An antibody Fv against a LysR family regulator

The target is a helix-turn-helix regulatory protein of the LysR family from Bacillales, possibly one domain of it: MELRHLKTFRTVAKRGGFTRAGEELGYAQSTITSHIHALEEELGSPLFDRLGKRTVLTEAGQRLLPYAEEMDRLSREAAETVVTEETPSGPLRIGAPESLLVYRLPTILYEYR

The starting antibody Fv is: VH: EVQLVESGGGLIQPGGSLRLSCAASGLTLSFHDMSWVRQAPGKGLEWVSVIGVLGRTFYADSVKGRFTISRDNSKNTLYLQMNSLRAEDTAVYYCARMSFPEPSWGQGTLVTVSS VL: DIQMTQSPSSLSASVGDRVTITCQASQDIESYLNWYQQKPGKAPKLLIYDASYLQTGVPSRFSGSGSGTDFTFTISSLQPEDIATYYCQQDYSAPYTFGQGTRLEIK

Here is the predicted structure of the unmutated complex.
Amino acid sequence: MELRHLKTFRTVAKRGGFTRAGEELGYAQSTITSHIHALEEELGSPLFDRLGKRTVLTEAGQRLLPYAEEMDRLSREAAETVVTEETPSGPLRIGAPESLLVYRLPTILYEYR
Amino acid sequence: EVQLVESGGGLIQPGGSLRLSCAASGLTLSFHDMSWVRQAPGKGLEWVSVIGVLGRTFYADSVKGRFTISRDNSKNTLYLQMNSLRAEDTAVYYCARMSFPEPSWGQGTLVTVSS
Amino acid sequence: DIQMTQSPSSLSASVGDRVTITCQASQDIESYLNWYQQKPGKAPKLLIYDASYLQTGVPSRFSGSGSGTDFTFTISSLQPEDIATYYCQQDYSAPYTFGQGTRLEIK
């Protein structure tokens, strides 16, 4: 599970559509679709459904969203700790399942070098 | 329909303890970040604490070390344990889900800390 | 901690006026900024999230803009029911601090 795909997921959910998420993130709609399909295949469940013209979260999508938000917060906190060593705000506290955080946090730091 | 109902407020002397409860219906608390927000009479909103879906807890500096947020998933109830209460803790305390897509707030419970 | 400073602290305006409230964060918070409305005796109500996005059911006369440290909340044409206190709040980093509030009254 990649943090970049979770960011795409959060953006589709909060903007209510793949097109709007692509506009915000600067990705082609095919890239947005690819990210969401990768998540859905890995998790074994669809994350979005259609309600008329709107893209809406499935029950699985609704359950994933708070975890995606927490992982985003932890990623920002980790990056801030590296940058702000001179004025620390306190120790980083991580309560997430290790399999979700440990395998992806170093990748984010490398991708932004 | 989501309902959040706070209880446990009242009058207490400085140095005392109270535990606030927030009973939820129409939502499962363990699926959401849940917060306490307070408002002193005639004053602005002050964020107090949050418990996240992964169990991480955070506190405002003014309450850190004195207040503890927790939840009991079997009762679908959020708690705020308040120890070493001070006059400046006098406020209406709200239980809230503040996150997208559907923020929800309780009606508040009054805590008065006075000699 | 991130301090949120609102201006003005109070404001009087006429029905139909354009109303503007500003909020300044003590550090870069990207777009993690919410606007709340609170009427006397009521819980706060979310109007704007992520700096500029309207919450479901909120009238389009409300809008928000900004990123980084400087944010603006606008009511394009003030209505009598908009009399309230307005708060900005950052959710970038805990503690998720509120601004001090702006009380809005009709002239």

The site is almost entirely helical and rich in charge. On one stretch of the target, K14 and R15 meet CDR-L2, while A13 and K14 lie against CDR-H3. On another, running from R63 to E80, the heavy chain covers P66, Y67, E70 and R73, and the light chain reaches D72 and R76.

Antibody residues are marked heavy or light, and unmarked residues belong to the target. Numbering is sequential along each chain and follows no antibody scheme. All structures and binding changes described here are computational predictions, not experimental observations.

Variant 1. Heavy F100->E replaces a CDR-H3 ring that rests against A13 and K14. Relative to the incumbent, here the starting design, predicted binding is far worse. No reliable bound arrangement emerges, and the mutation is dropped. A glutamate might seem a natural partner for K14, but much of a lysine is hydrocarbon, and this patch probably needs nonpolar cover more than a countercharge.

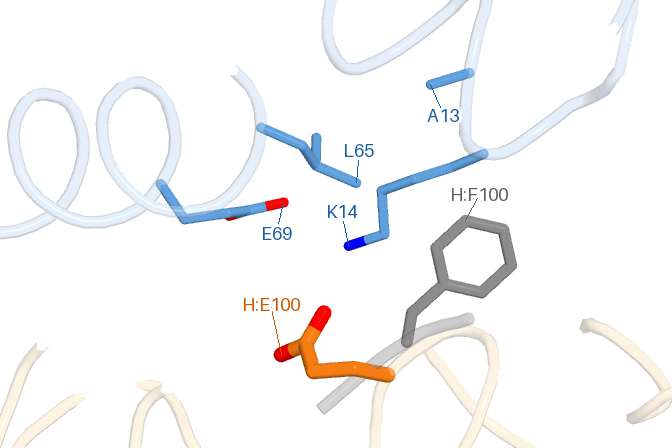
Heavy F100->E is laid onto the incumbent's pose, with the old side chain in gray, the new one in orange and target A13, K14, L65 and E69 in blue. Throughout, dashed lines are the polar contacts of just the one model drawn; the description keeps to bonds found in a majority of the models.

Variant 2. Light Y96->A shortens a CDR-L3 tyrosine that only grazes R73. Binding after this mutation is predicted to be much weaker. The antibody cannot be placed with confidence, and the tyrosine stays. So marginal a contact does not explain the loss, though the ring may support neighboring loops where the heavy and light domains meet.

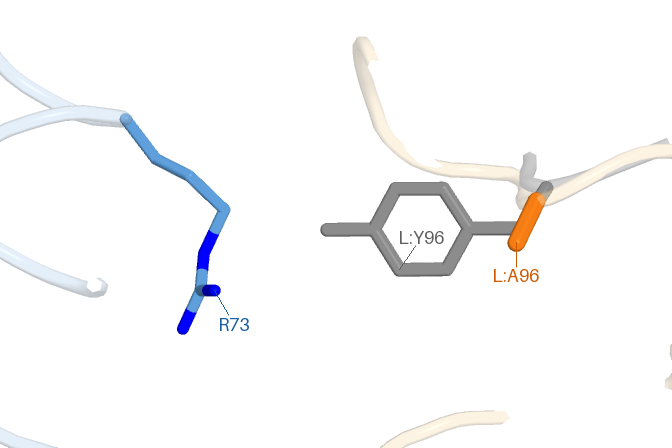
Light Y96->A is superimposed on the incumbent's pose beside target R73.

Variant 3. Light D91->W puts the largest aromatic side chain in place of a CDR-L3 aspartate that brushes R76. In the model, the mutant looks like a long step backward. It has no dependable pose from which to read contacts and is set aside. The indole may be too bulky for the space available in this design.

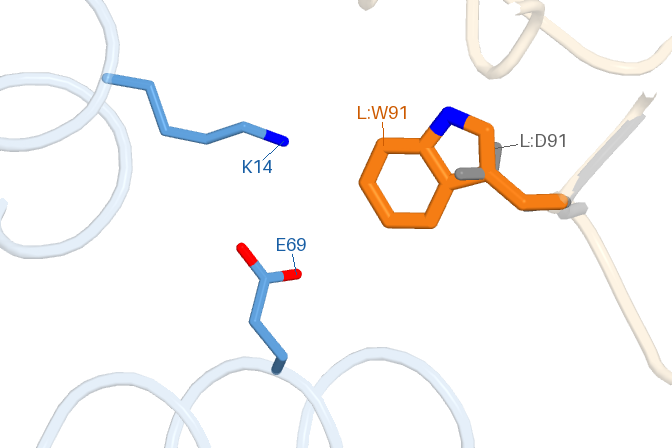
Light D91->W is laid onto the incumbent's pose near target K14 and E69.

Variant 4. Light Y96->R returns to the tyrosine at the edge of R73, this time with a long, basic side chain. The computed verdict is much worse. The binding geometry is again uncertain, and the starting design stands. Since neither alanine nor arginine serves, the ring itself probably matters, and arginine may also be repelled by R73.

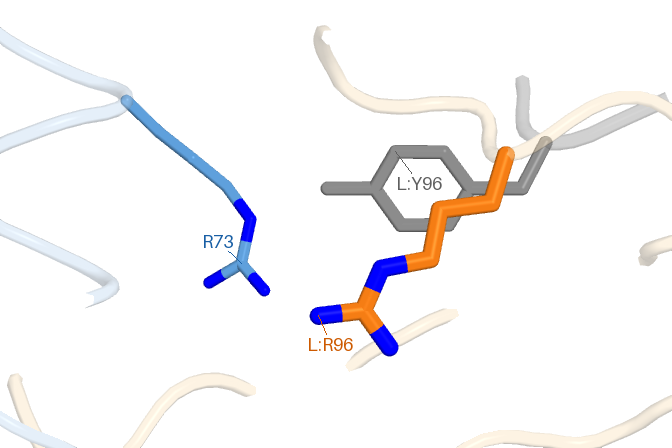
Light Y96->R is shown with target R73.

Variant 5. Light Y32->K alters a CDR-L1 residue that hydrogen-bonds to D72 and lies against R76. The modelled interaction loses a great deal of strength against the incumbent. No well-defined complex forms in the prediction, and the tyrosine is kept. Lysine could in principle pair with D72, but it lacks a flat face for R76 and would bring a like charge toward it, which may account for the loss.

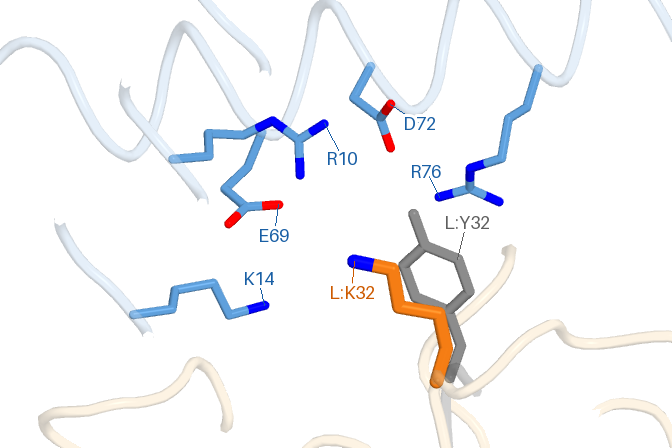
Light Y32->K is overlaid on the incumbent's pose among target R10, K14, E69, D72 and R76.

Variant 6. Heavy G52->Y adds a side chain at a CDR-H2 position with no steady target contact. Compared with the incumbent, predicted binding is better. The new ring settles against R73 and the pose shifts. Light Y32 gains a hydrogen bond to R76, and heavy D33 no longer sits close to the like charge of E70. The tyrosine probably fills room that glycine leaves empty, although the adjustments elsewhere may share the credit. This variant becomes the incumbent.

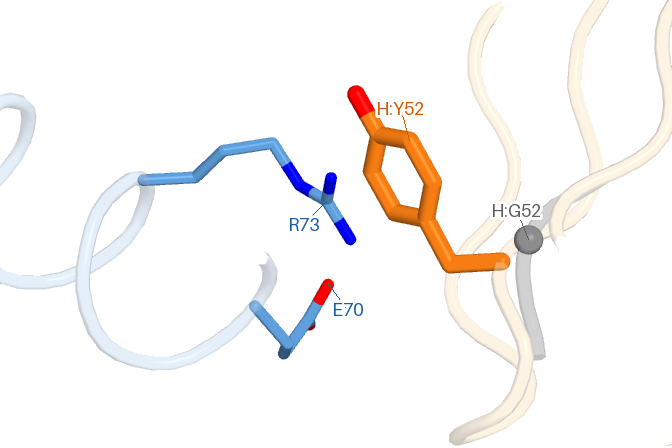
Heavy G52->Y is shown with target E70 and R73.

Variant 7. Heavy L54->Q exchanges a CDR-H2 leucine, packed against Y67 and E70, for a longer, polar residue. Binding after the exchange is expected to be far weaker. The model yields no trustworthy pose, so the leucine remains. A flexible amide may be a poor substitute for a compact, branched surface against the ring of Y67.

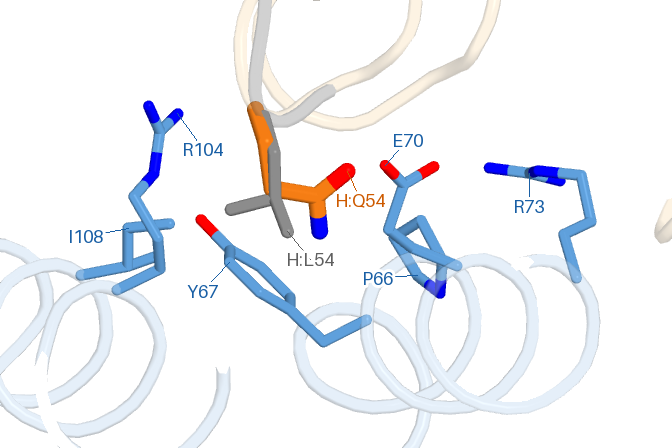
Heavy L54->Q is laid onto the incumbent's pose, with target residues including P66, Y67, E70 and R73.

Variant 8. Heavy F31->Y adds a hydroxyl to the CDR-H1 ring that leans on R63. In a word, the predicted effect is neutral. The pose shifts, and the tyrosine makes no lasting contact with the target. That the R63 contact can go at no evident cost suggests that it contributes little. The incumbent is unchanged.

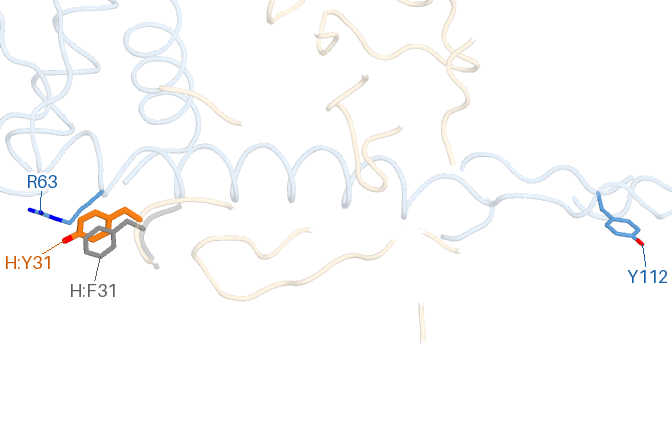
Heavy F31->Y is shown with target R63 and Y112.

Variant 9. Heavy F58->H and light Y53->N are made together. Heavy F58, in CDR-H2, scarcely reaches E77, whereas light Y53, in CDR-L2, lies along R15 and hydrogen-bonds to both R15 and E24. In the model, the double mutant looks like an improvement. Heavy H58 forms a hydrogen bond to E77, and light N53 keeps only the bond to R15. As the pose shifts, heavy L54 meets P66, light I2 meets E80, and heavy D33 approaches the like charge of E69. Heavy F100 leaves A13, light Y49 loses its hydrogen bond to the K14 backbone, and light D50 loses its salt bridge to R15. A polar partner for E77 may help, but the gain cannot be assigned to either mutation alone. Both are carried forward.

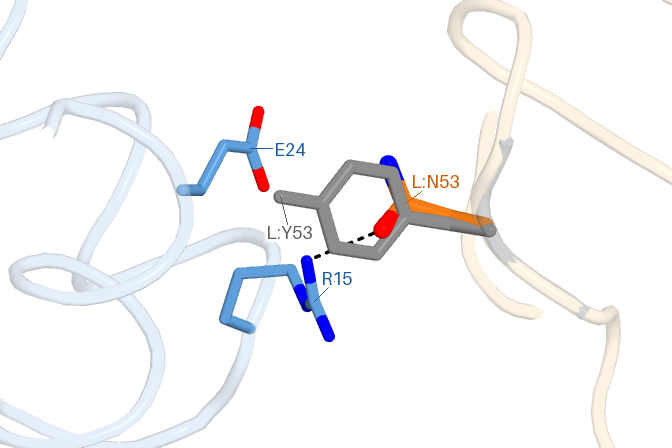
Light Y53->N is shown with target R15 and E24, the previous binder laid onto the new pose.

Variant 10. Heavy P101->L replaces a CDR-H3 proline in glancing contact with K14. The computed verdict is better. With another shift in pose, the leucine nestles against L57, Q62 and L65. Its neighbor heavy F100 regains A13 and adds L65, and heavy V53 engages Y67. The recent contacts of heavy L54 with P66 and light I2 with E80 disappear, as does the bond from heavy H58 to E77. The likely benefit is burial of a nonpolar patch within a charged site, perhaps helped by freeing the loop from proline's constraint. The mutation joins the incumbent.

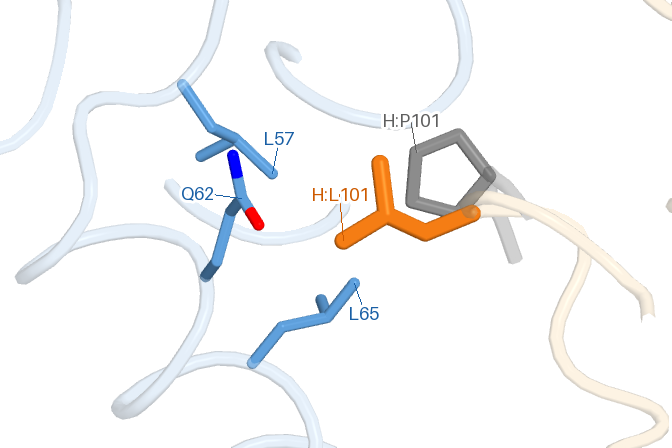
Heavy P101->L is shown with target L57, Q62 and L65, the previous binder laid onto the new pose.

Variant 11. Light D91->Y changes an aspartate that now has no persistent target contact. The modelled interaction keeps about the strength of the incumbent. The tyrosine hydrogen-bonds to K14 and light D50 is relieved of its closeness to E24, but light S52 loses a hydrogen bond to R15. These changes may cancel, and the aspartate is retained. The contrast with tryptophan could reflect either the smaller ring or the altered design around it.

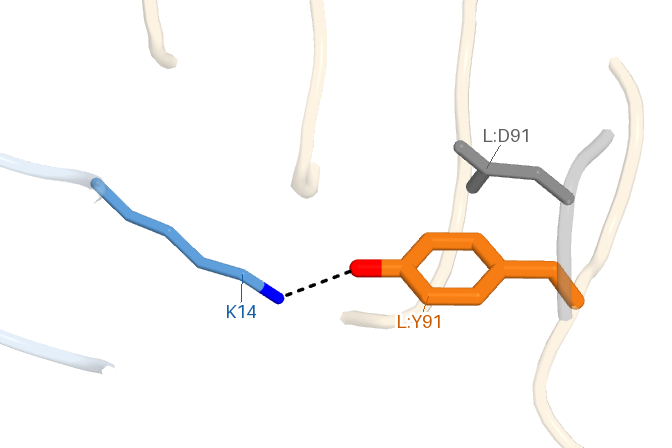
Light D91->Y is shown with target K14.

Variant 12. Heavy Y52->R is combined with light N53->V. In the incumbent, the tyrosine lies against E70 and R73, and the asparagine both touches and hydrogen-bonds to R15. Predicted binding is roughly equivalent to the incumbent's. Heavy R52 forms a salt bridge with E70 and still contacts R73, at the price of placing two positive charges together. Light V53 touches R15 without the hydrogen bond. Attraction and repulsion may balance at the arginine, or one mutation may offset the other. Neither is adopted.

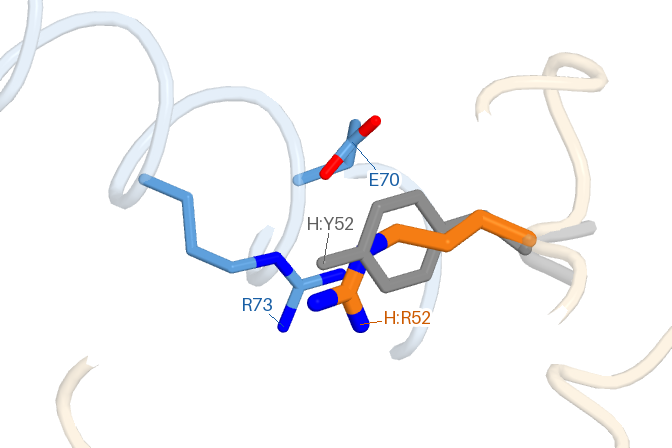
Heavy Y52->R is shown with target E70 and R73.

Variant 13. Light Y49->Q changes a framework tyrosine that, in the current incumbent, rests on K14 and once more hydrogen-bonds to its backbone. Binding after this mutation is predicted to be much weaker. The glutamine finds no stable contact, light D50 stops packing against K14, and heavy L101 loses Q62. Heavy L54 gains contact with E70 and heavy D33 moves clear of E69, but these evidently do not compensate. The tyrosine probably seats K14 and steadies the surrounding interface, and it is kept.

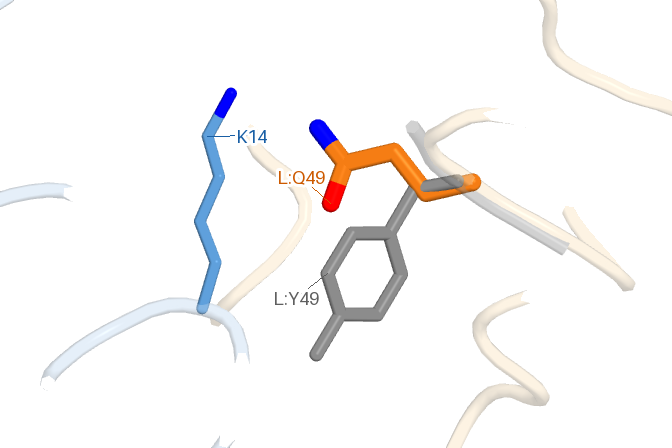
Light Y49->Q is shown with target K14.

Variant 14. Heavy L54->T places a smaller residue with a hydroxyl where leucine now contacts only Y67. In a word, the prediction is better. Threonine preserves the Y67 contact, packs against E70 and hydrogen-bonds to it. Its short, branched side chain probably holds a methyl and a hydroxyl where each is useful, which the longer, more flexible glutamine, tried in an earlier design, may not manage. This variant becomes the incumbent.

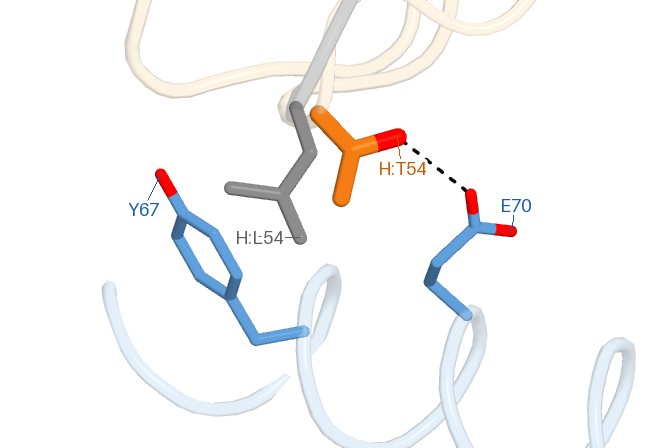
Heavy L54->T is shown with target Y67 and E70.

Variant 15. Light Y92->H alters a CDR-L3 residue that lies against R76 and hydrogen-bonds to it through its own backbone. In the model, the mutant looks like an even trade. Histidine keeps both contacts, presumably because the bond needs no particular side chain and a smaller ring covers R76 adequately. The tyrosine stays.

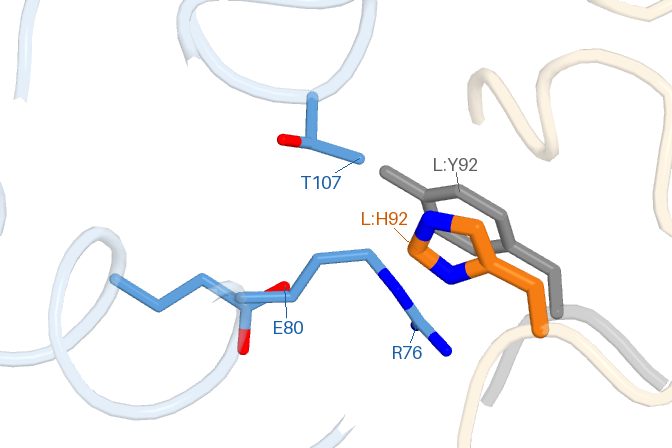
Light Y92->H is shown with target R76, E80 and T107.

The best design overall is variant 14, which carries heavy G52->Y, heavy L54->T, heavy F58->H, heavy P101->L and light Y53->N. It is predicted to bind far better than the starting design, and its interface is modelled with confidence.

Its sequence is: VH: EVQLVESGGGLIQPGGSLRLSCAASGLTLSFHDMSWVRQAPGKGLEWVSVIYVTGRTHYADSVKGRFTISRDNSKNTLYLQMNSLRAEDTAVYYCARMSFLEPSWGQGTLVTVSS VL: DIQMTQSPSSLSASVGDRVTITCQASQDIESYLNWYQQKPGKAPKLLIYDASNLQTGVPSRFSGSGSGTDFTFTISSLQPEDIATYYCQQDYSAPYTFGQGTRLEIK

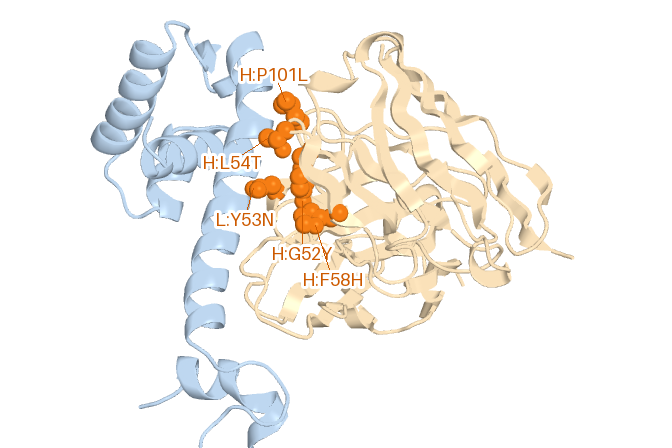
The whole final complex is shown with the target in pale blue, the binder in pale orange and the side chains that differ from the start as orange spheres.

Although this target's site is highly charged, the predictions favor rings and nonpolar side chains laid against it. Around K14, they favor phenylalanine at heavy 100 and tyrosine at light 49, with leucine at heavy 101 extending to L57 and Q62. Along the other stretch, they favor tyrosine at light 32 for D72, a large side chain such as tyrosine at heavy 52 against R73, and a compact hydrogen-bond donor, threonine, at heavy 54 beside Y67 and E70. Histidine at heavy 58 and asparagine at light 53 are supported only as a pair. Salt bridges from heavy D33 to R73, heavy R56 to E70 and E77, and light D50 to R15 also appear in the modelled interface, though no variant tests them.

The predictions tolerate a similar ring at heavy 31 and light 92. They disfavor replacing the ring at heavy 100, light 32 or light 96 with a charge, even where an opposite charge lies nearby. They also argue against glutamine at heavy 54 or light 49, tryptophan at light 91, and trimming light Y96, whose importance appears to exceed its slight contact with the target.